# An antibody Fv against the ParE toxin of Flavobacterium nitrogenifigens

Target, ParE toxin of the parDE type II toxin-antitoxin system: MNYKIIVSPIALTNIEEALEYYILKVSKKVALDFLNDYKKVYKALQINPFYQFHDTNYRYLPFKKFPYVAFFIVDELSKTVFLNAIFHTSQNPEKYPVR

Starting Fv, with VH and VL each numbered sequentially: VH: EVQLVQSGAEVKKPGESLRISCKGSGYTFNKYKIEWVRQMPGKGLEWMGDIQPKNSNTNYSPSFQGHVTISADKSISTAYLQWSSLKASDTAMYYCARSQSSLFTYFQYWGQGTLVTVSS VL: DIVMTQTPLSLPVTPGEPASISCKSSQSVNEFLGVVNPFTWYLQKPGQSPQLLIYWEDFQASGVPDRFSGSGSGTDFTLKISRVEAEDVGVYYCQNGGSSNSTFGQGTKLEIK

All structures and changes in binding described here come from computation, not measurement.

## CDR-L2 and the edges of the site

The first variant combines VH Y32N with VL W56R and F59I. VL Trp56 lies against target Leu12, Ile15, Glu16, Leu19 and Leu35, VL Phe59 meets Tyr38, Lys39 and Tyr42, and VH Tyr32 grazes Thr13 and Glu16. Predicted affinity decreases sharply, and no reliable pose emerges. Placing a charge on a largely hydrophobic surface is a plausible cause, though the substitutions cannot be separated.

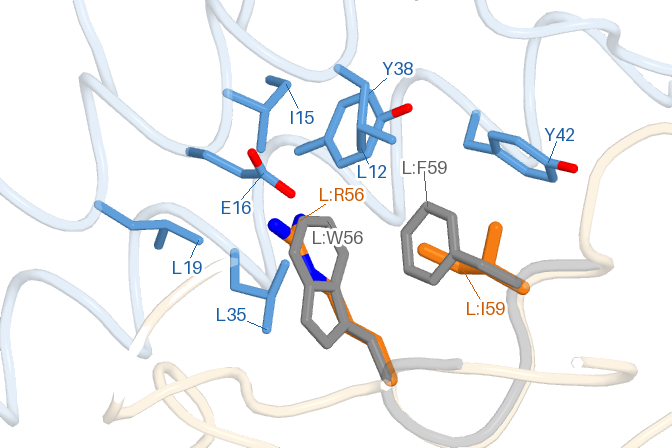
VL W56R and F59I, overlaid on the parent pose near Leu12, Leu19 and Tyr38, with old side chains gray, new ones orange and target residues blue. Each close-up shows one of several predicted models, with close polar atoms joined by dashes; the text goes by what most predictions agree on, which may be fewer bonds.

VH Q108Y, VL F32I and VL F59R come next. VH Gln108 only brushes target Leu12 and VL Phe32 has no stable partner, so VL Phe59 is the main contact altered. The variant is predicted to bind far worse and has no dependable pose. Arginine may be poorly suited to a position beside target Lys39.

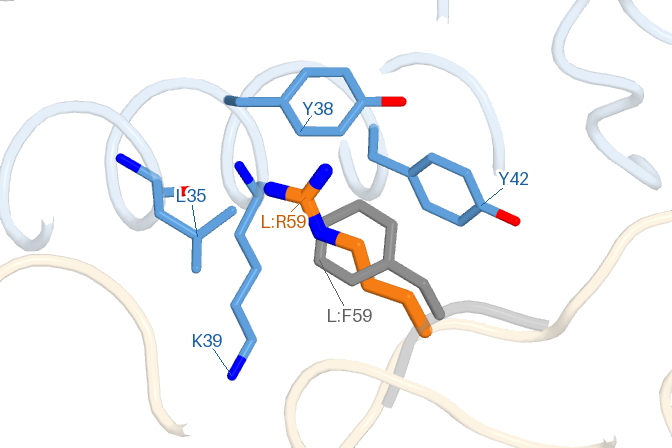
VL F59R, overlaid on the parent pose near target Tyr38, Lys39 and Tyr42.

## CDR-H3 and CDR-L1

VH Q100K and L103T are introduced with VL N30S. VH Gln100 hydrogen-bonds to target Glu16, VH Leu103 rests on Ile23 and Lys28, and VL Asn30 makes no lasting contact. The combination is predicted to strengthen binding greatly and becomes the parent sequence. VH Lys100 lies along target Glu16 and Glu20, VH Thr103 keeps the leucine's partners, and VH Tyr32 gains a hydrogen bond to Thr13. A positive charge probably complements this acidic stretch of helix, although its contribution is not isolated.

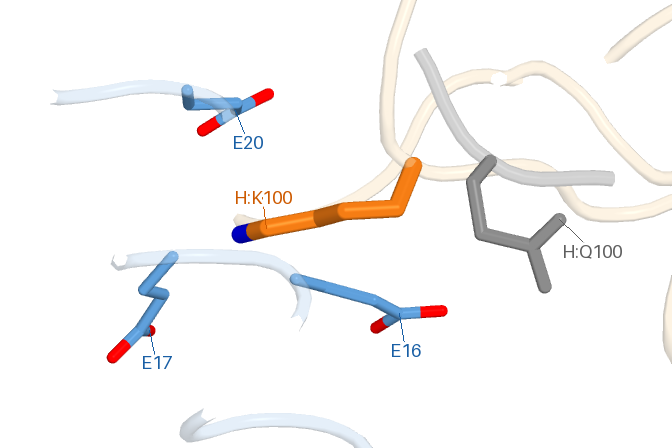
VH Q100K beside target Glu16, Glu17 and Glu20.

VL V36P alone replaces a CDR-L1 valine that just reaches target Leu32. It is computed to be highly unfavorable, leaving the pose uncertain. So slight a contact does not explain the loss, and proline may instead restrict the loop backbone in this sequence context.

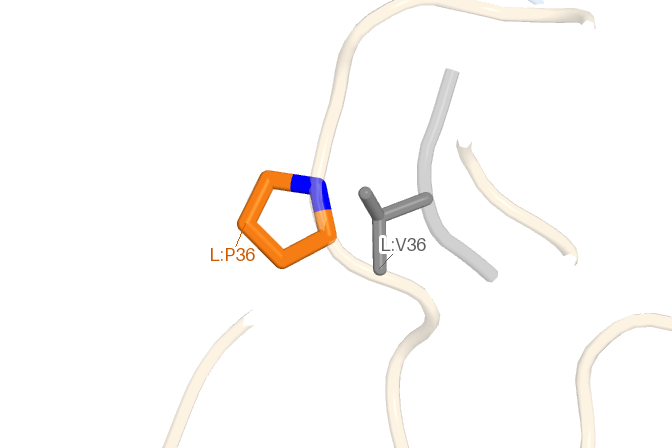
VL V36P, with no target residue near enough to be drawn.

## The Lys39 and Lys28 regions

The next variant carries VL D58L, F59N and G98E. VL Asp58 forms a salt bridge with target Lys39, VL Phe59 covers Tyr38, Lys39 and Tyr42, and the backbone of VL Gly98 hydrogen-bonds to Lys28. Predicted affinity decreases. VL Leu58 contacts target Lys39 and Tyr42, VL Asn59 hydrogen-bonds to Tyr38, and VL Glu98 pairs with Lys28. These gains apparently fail to offset the loss of the aromatic ring and of several VH contacts.

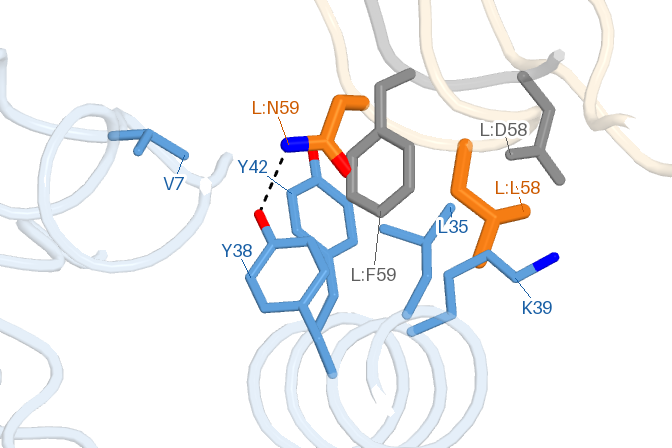
VL D58L and F59N near target Tyr38, Lys39 and Tyr42.

VH K100F, T103G and F104Y all alter CDR-H3. In the parent sequence, VH Lys100 meets target Glu16 and Glu20, VH Thr103 meets Ile23 and Lys28, and VH Phe104 sits among Leu19, Ile23, Ala31 and Leu32. This variant is inferior by the score. VH Phe100 reaches the same glutamates without a complementary charge, and VH Gly103 scarcely reaches Ile23. VH Tyr104 hydrogen-bonds to the target Lys28 backbone but leaves Leu19 and Leu32. The lost charge or the reduced hydrophobic packing could be responsible.

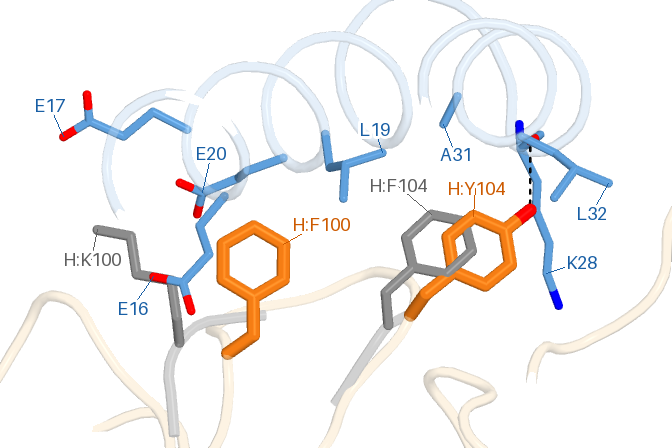
VH K100F and F104Y near target Glu16, Glu20, Lys28 and Leu32.

VH Y106W is combined with VL W56F and E57R. VH Tyr106 hydrogen-bonds to target Glu16. VL Trp56 fills its hydrophobic patch and bonds to target Lys39 through its backbone, while VL Glu57 lightly touches that lysine. The variant is predicted to bind much worse, with no reliable pose. Aromatic residues may not be interchangeable here, and arginine could also repel target Lys39.

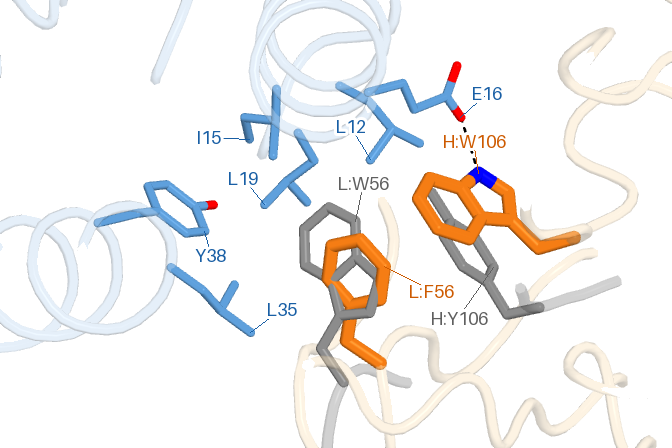
VL W56F and VH Y106W near target Leu12, Glu16 and Leu19.

## Loop residues along the target helices

VH S101V is tested with VL G34D and V35D. VH Ser101 grazes target Glu20 and Ile23, VL Gly34 has no regular partner, and VL Val35 contacts Lys28, Lys29 and Leu32. Predicted affinity increases, and all three substitutions are carried forward. VH Val101 lies against target Glu16, VH Ser102 gains hydrogen bonds to Glu20, and VL Glu57 pairs with Lys39. Neither aspartate makes a steady contact, so any benefit from them may reflect longer-range attraction to target Lys28 and Lys29.

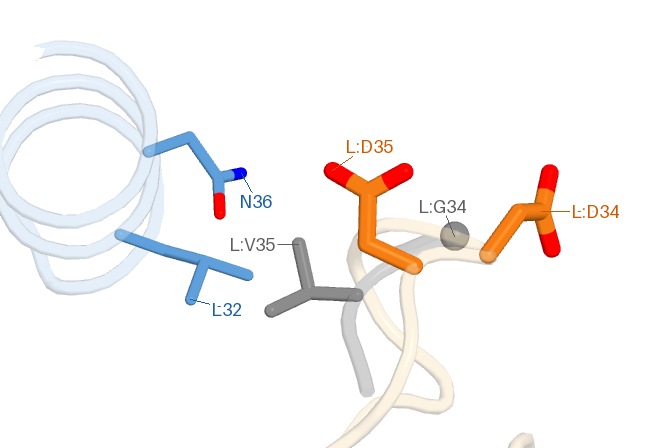
VL G34D and V35D near target Leu32 and Asn36, with the old binder overlaid on the new pose.

VL V36P is now made in the new parent sequence, where VL Val36 has no persistent side-chain contact. Predicted binding is essentially unchanged, and the substitution is not kept. VL Pro36 brushes target Leu32, and VH Tyr32 loses its bond to Thr13. The contrast with the earlier result suggests that tolerance of proline depends on context, perhaps on the neighboring aspartates.

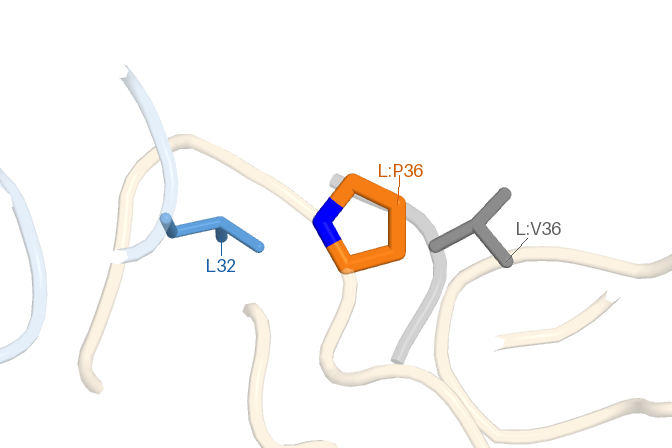
VL V36P beside target Leu32.

VH K100R, VL L33Y and VL E57P replace, respectively, a lysine lying on target Glu16 and Glu17, a leucine on Lys29, and a glutamate paired with Lys39. The set is computed to be unfavorable. VH Arg100 forms a salt bridge with target Glu20 and VL Tyr33 reaches Leu32, but VL Pro57 has no partner and VH Ser102 loses its bonds to Glu20. The lost polar interactions probably outweigh the new ones.

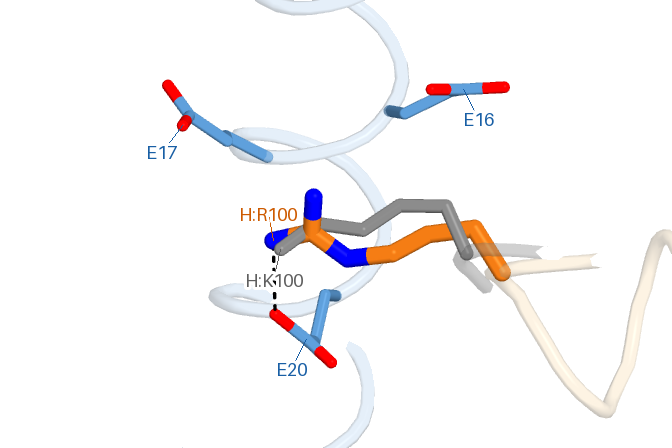
VH K100R beside target Glu16, Glu17 and Glu20.

VH K31N accompanies VL L33V and F59Q. VH Lys31 skims target Glu17, VL Leu33 contacts Lys29, and VL Phe59 retains its original partners. The substitutions are predicted to weaken binding. VH Asn31 and VL Val33 make no stable contact, and VL Gln59 keeps target Lys39 and Tyr42 but loses Tyr38. This is consistent with a preference for a ring beside the two tyrosines, though other contacts also change.

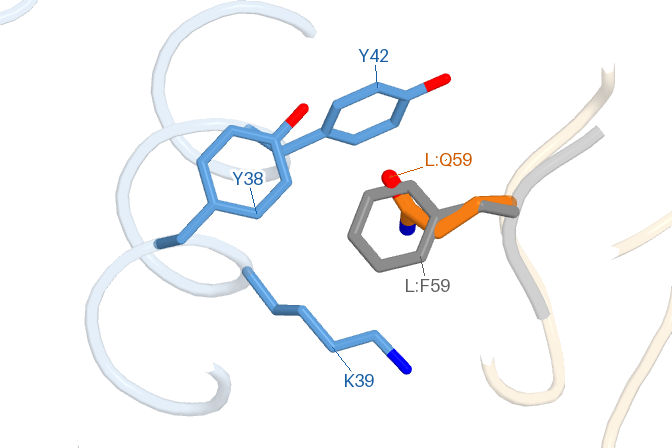
VL F59Q beside target Tyr38, Lys39 and Tyr42.

VH T103G alone removes a side chain that rests on target Ile23 and Lys28. The variant is predicted to bind better and becomes the parent sequence. VH Gly103 only grazes target Lys28 and VH Ser102 loses its bonds to Glu20, but VH Lys100 gains a salt bridge to Glu20 and VH Val101 extends onto Leu19 and Glu20. Glycine may let the loop settle more favorably against the helix. The earlier loss with T103G therefore probably arose from the accompanying substitutions or the different background.

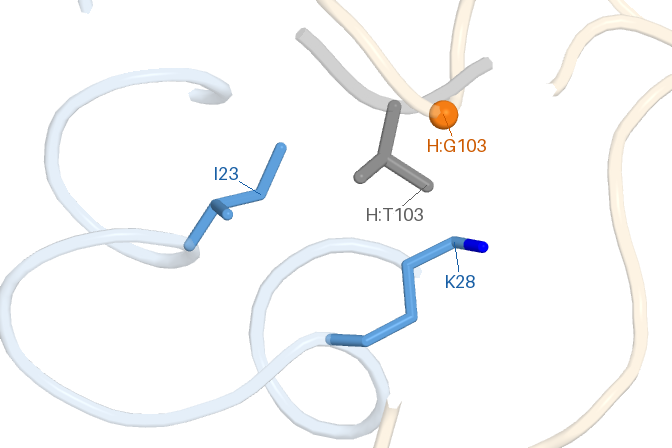
VH T103G near target Ile23 and Lys28.

## The Leu12 and Glu16 face and the adjoining hydrophobic patch

VH Y32R and Y106L are combined with VL E57T. VH Tyr32 lightly contacts target Thr13 and Glu16, VH Tyr106 lies on Leu12 and hydrogen-bonds to Glu16, and VL Glu57 pairs with Lys39. Predicted affinity decreases steeply, and the pose is unresolved. Leucine cannot supply the hydrogen bond, nor threonine the salt bridge, and either loss may matter.

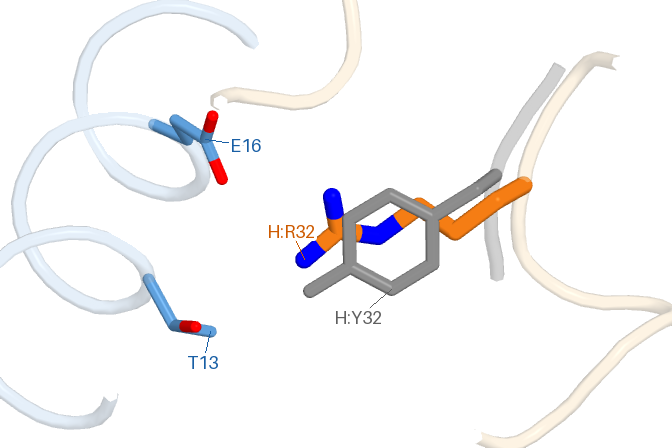
VH Y32R, overlaid on the parent pose near target Thr13 and Glu16.

VL L33A, Y55R and E57K follow. VL Leu33 now has no consistent partner, framework residue VL Tyr55 rests on target Leu12, and VL Glu57 holds Lys39. The variant is far inferior by the score and yields no trustworthy pose. A charge beside target Leu12 and a charge reversal facing Lys39 are both plausible penalties.

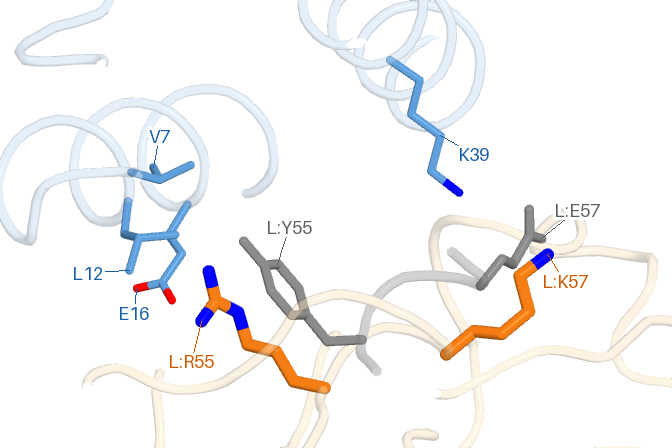
VL Y55R and E57K near target Leu12, Glu16 and Lys39.

VH K100R and Y106G are made with VL D58N. VH Lys100 pairs with target Glu20, VH Tyr106 engages Leu12 and Glu16, and VL Asp58 pairs with Lys39. These changes are predicted to weaken binding greatly. The pose shifts, and VH Arg100 bridges both target glutamates, but VH Gly106 makes no steady contact, VL Asn58 scarcely reaches Lys39, and VH Val101 loses its contacts. The added salt bridge seems unable to compensate.

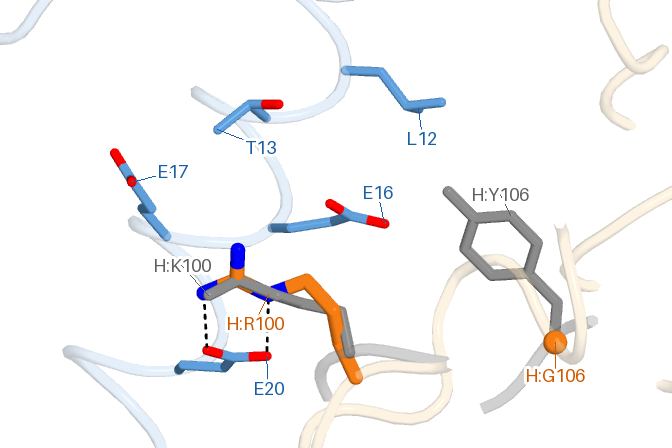
VH K100R and Y106G near target Leu12, Glu16 and Glu20.

VH F104W alone enlarges the ring that sits among target Leu19, Ile23, Lys28, Ala31, Leu32 and Leu35. It is computed to be strongly unfavorable. Tryptophan keeps these partners except Lys28, and VH Ser102 regains a bond to Glu20, but VH Val101 loses target Glu16, Leu19 and Glu20. The larger ring probably displaces the neighboring part of the loop.

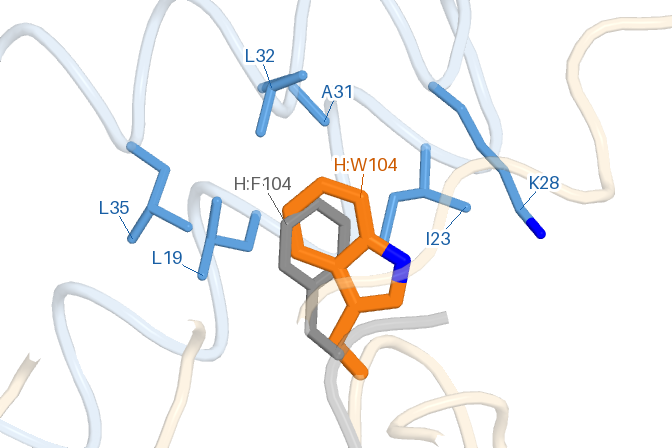
VH F104W among target Leu19, Ile23, Ala31, Leu32 and Leu35.

VH Y106L is combined with VL D58S and Q60E. VH Tyr106 and VL Asp58 bond to target Glu16 and Lys39, respectively, and VL Gln60 brushes Lys4. The variant is predicted to bind far worse. VH Leu106 keeps only target Leu12, VL Ser58 has no stable partner, and VL Glu60 makes only glancing contacts. The pose shifts and CDR-L1 loses its hydrogen bonds to target Lys28, suggesting that the removed polar contacts help position the whole Fv.

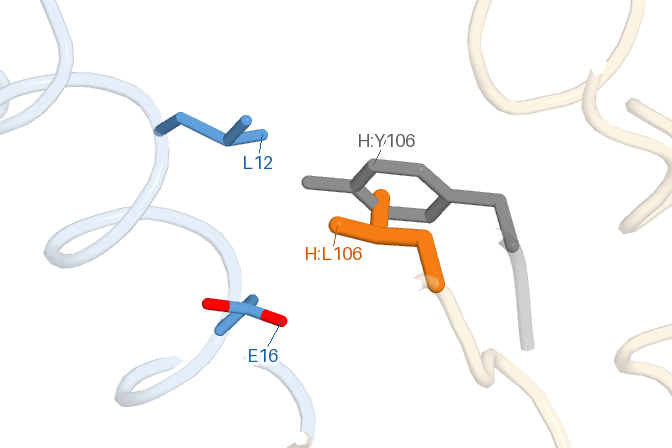
VH Y106L beside target Leu12 and Glu16.

## The complete interface

The best design carries VH Q100K, S101V and L103G (by way of threonine), with VL N30S, G34D and V35D. It is predicted to bind far better than the starting Fv, and its interface is modelled with confidence.

Final sequence: VH: EVQLVQSGAEVKKPGESLRISCKGSGYTFNKYKIEWVRQMPGKGLEWMGDIQPKNSNTNYSPSFQGHVTISADKSISTAYLQWSSLKASDTAMYYCARSKVSGFTYFQYWGQGTLVTVSS VL: DIVMTQTPLSLPVTPGEPASISCKSSQSVSEFLDDVNPFTWYLQKPGQSPQLLIYWEDFQASGVPDRFSGSGSGTDFTLKISRVEAEDVGVYYCQNGGSSNSTFGQGTKLEIK

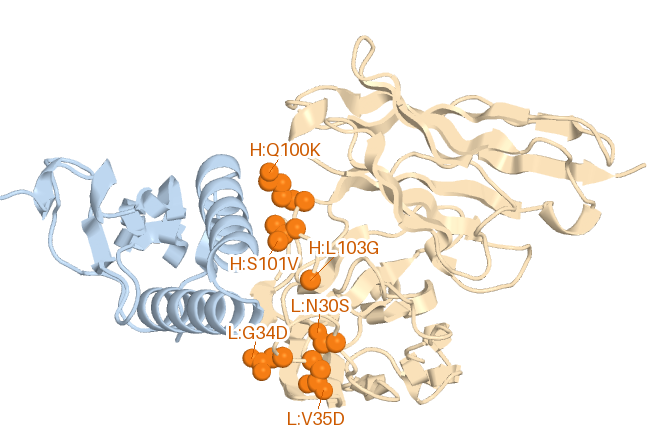
The final complex, with the target pale blue, the binder pale orange and side chains that differ from the start as orange spheres.

The predictions favor closely fitted aromatic residues on the target's hydrophobic helical surface. VH Phe104 occupies the patch around target Leu19, Ile23 and Leu32, VL Trp56 spans Leu12 to Leu35, VL Tyr55 covers Leu12, and VL Phe59 meets Tyr38 and Tyr42. VH Tyr106 adds both packing and a hydrogen bond to target Glu16.

Around this core, the predictions favor complementary charge: VH Lys100 faces target Glu16 and Glu20, VL Glu57 and Asp58 pair with Lys39, and VL Asp66 pairs with Lys4. In CDR-L1, VL Asp34 lies by target Lys29, while VL Asn37 and the VL Val36 backbone hydrogen-bond to Lys28. Valine at VH 101 and glycine at VH 103 appear to help CDR-H3 fit.

The predictions argue against tryptophan at VH 104, replacing the other core aromatic residues, and removing or reversing the negative charge facing target Lys39. Only the first is shown by a single substitution, while the others are inferred from combined changes.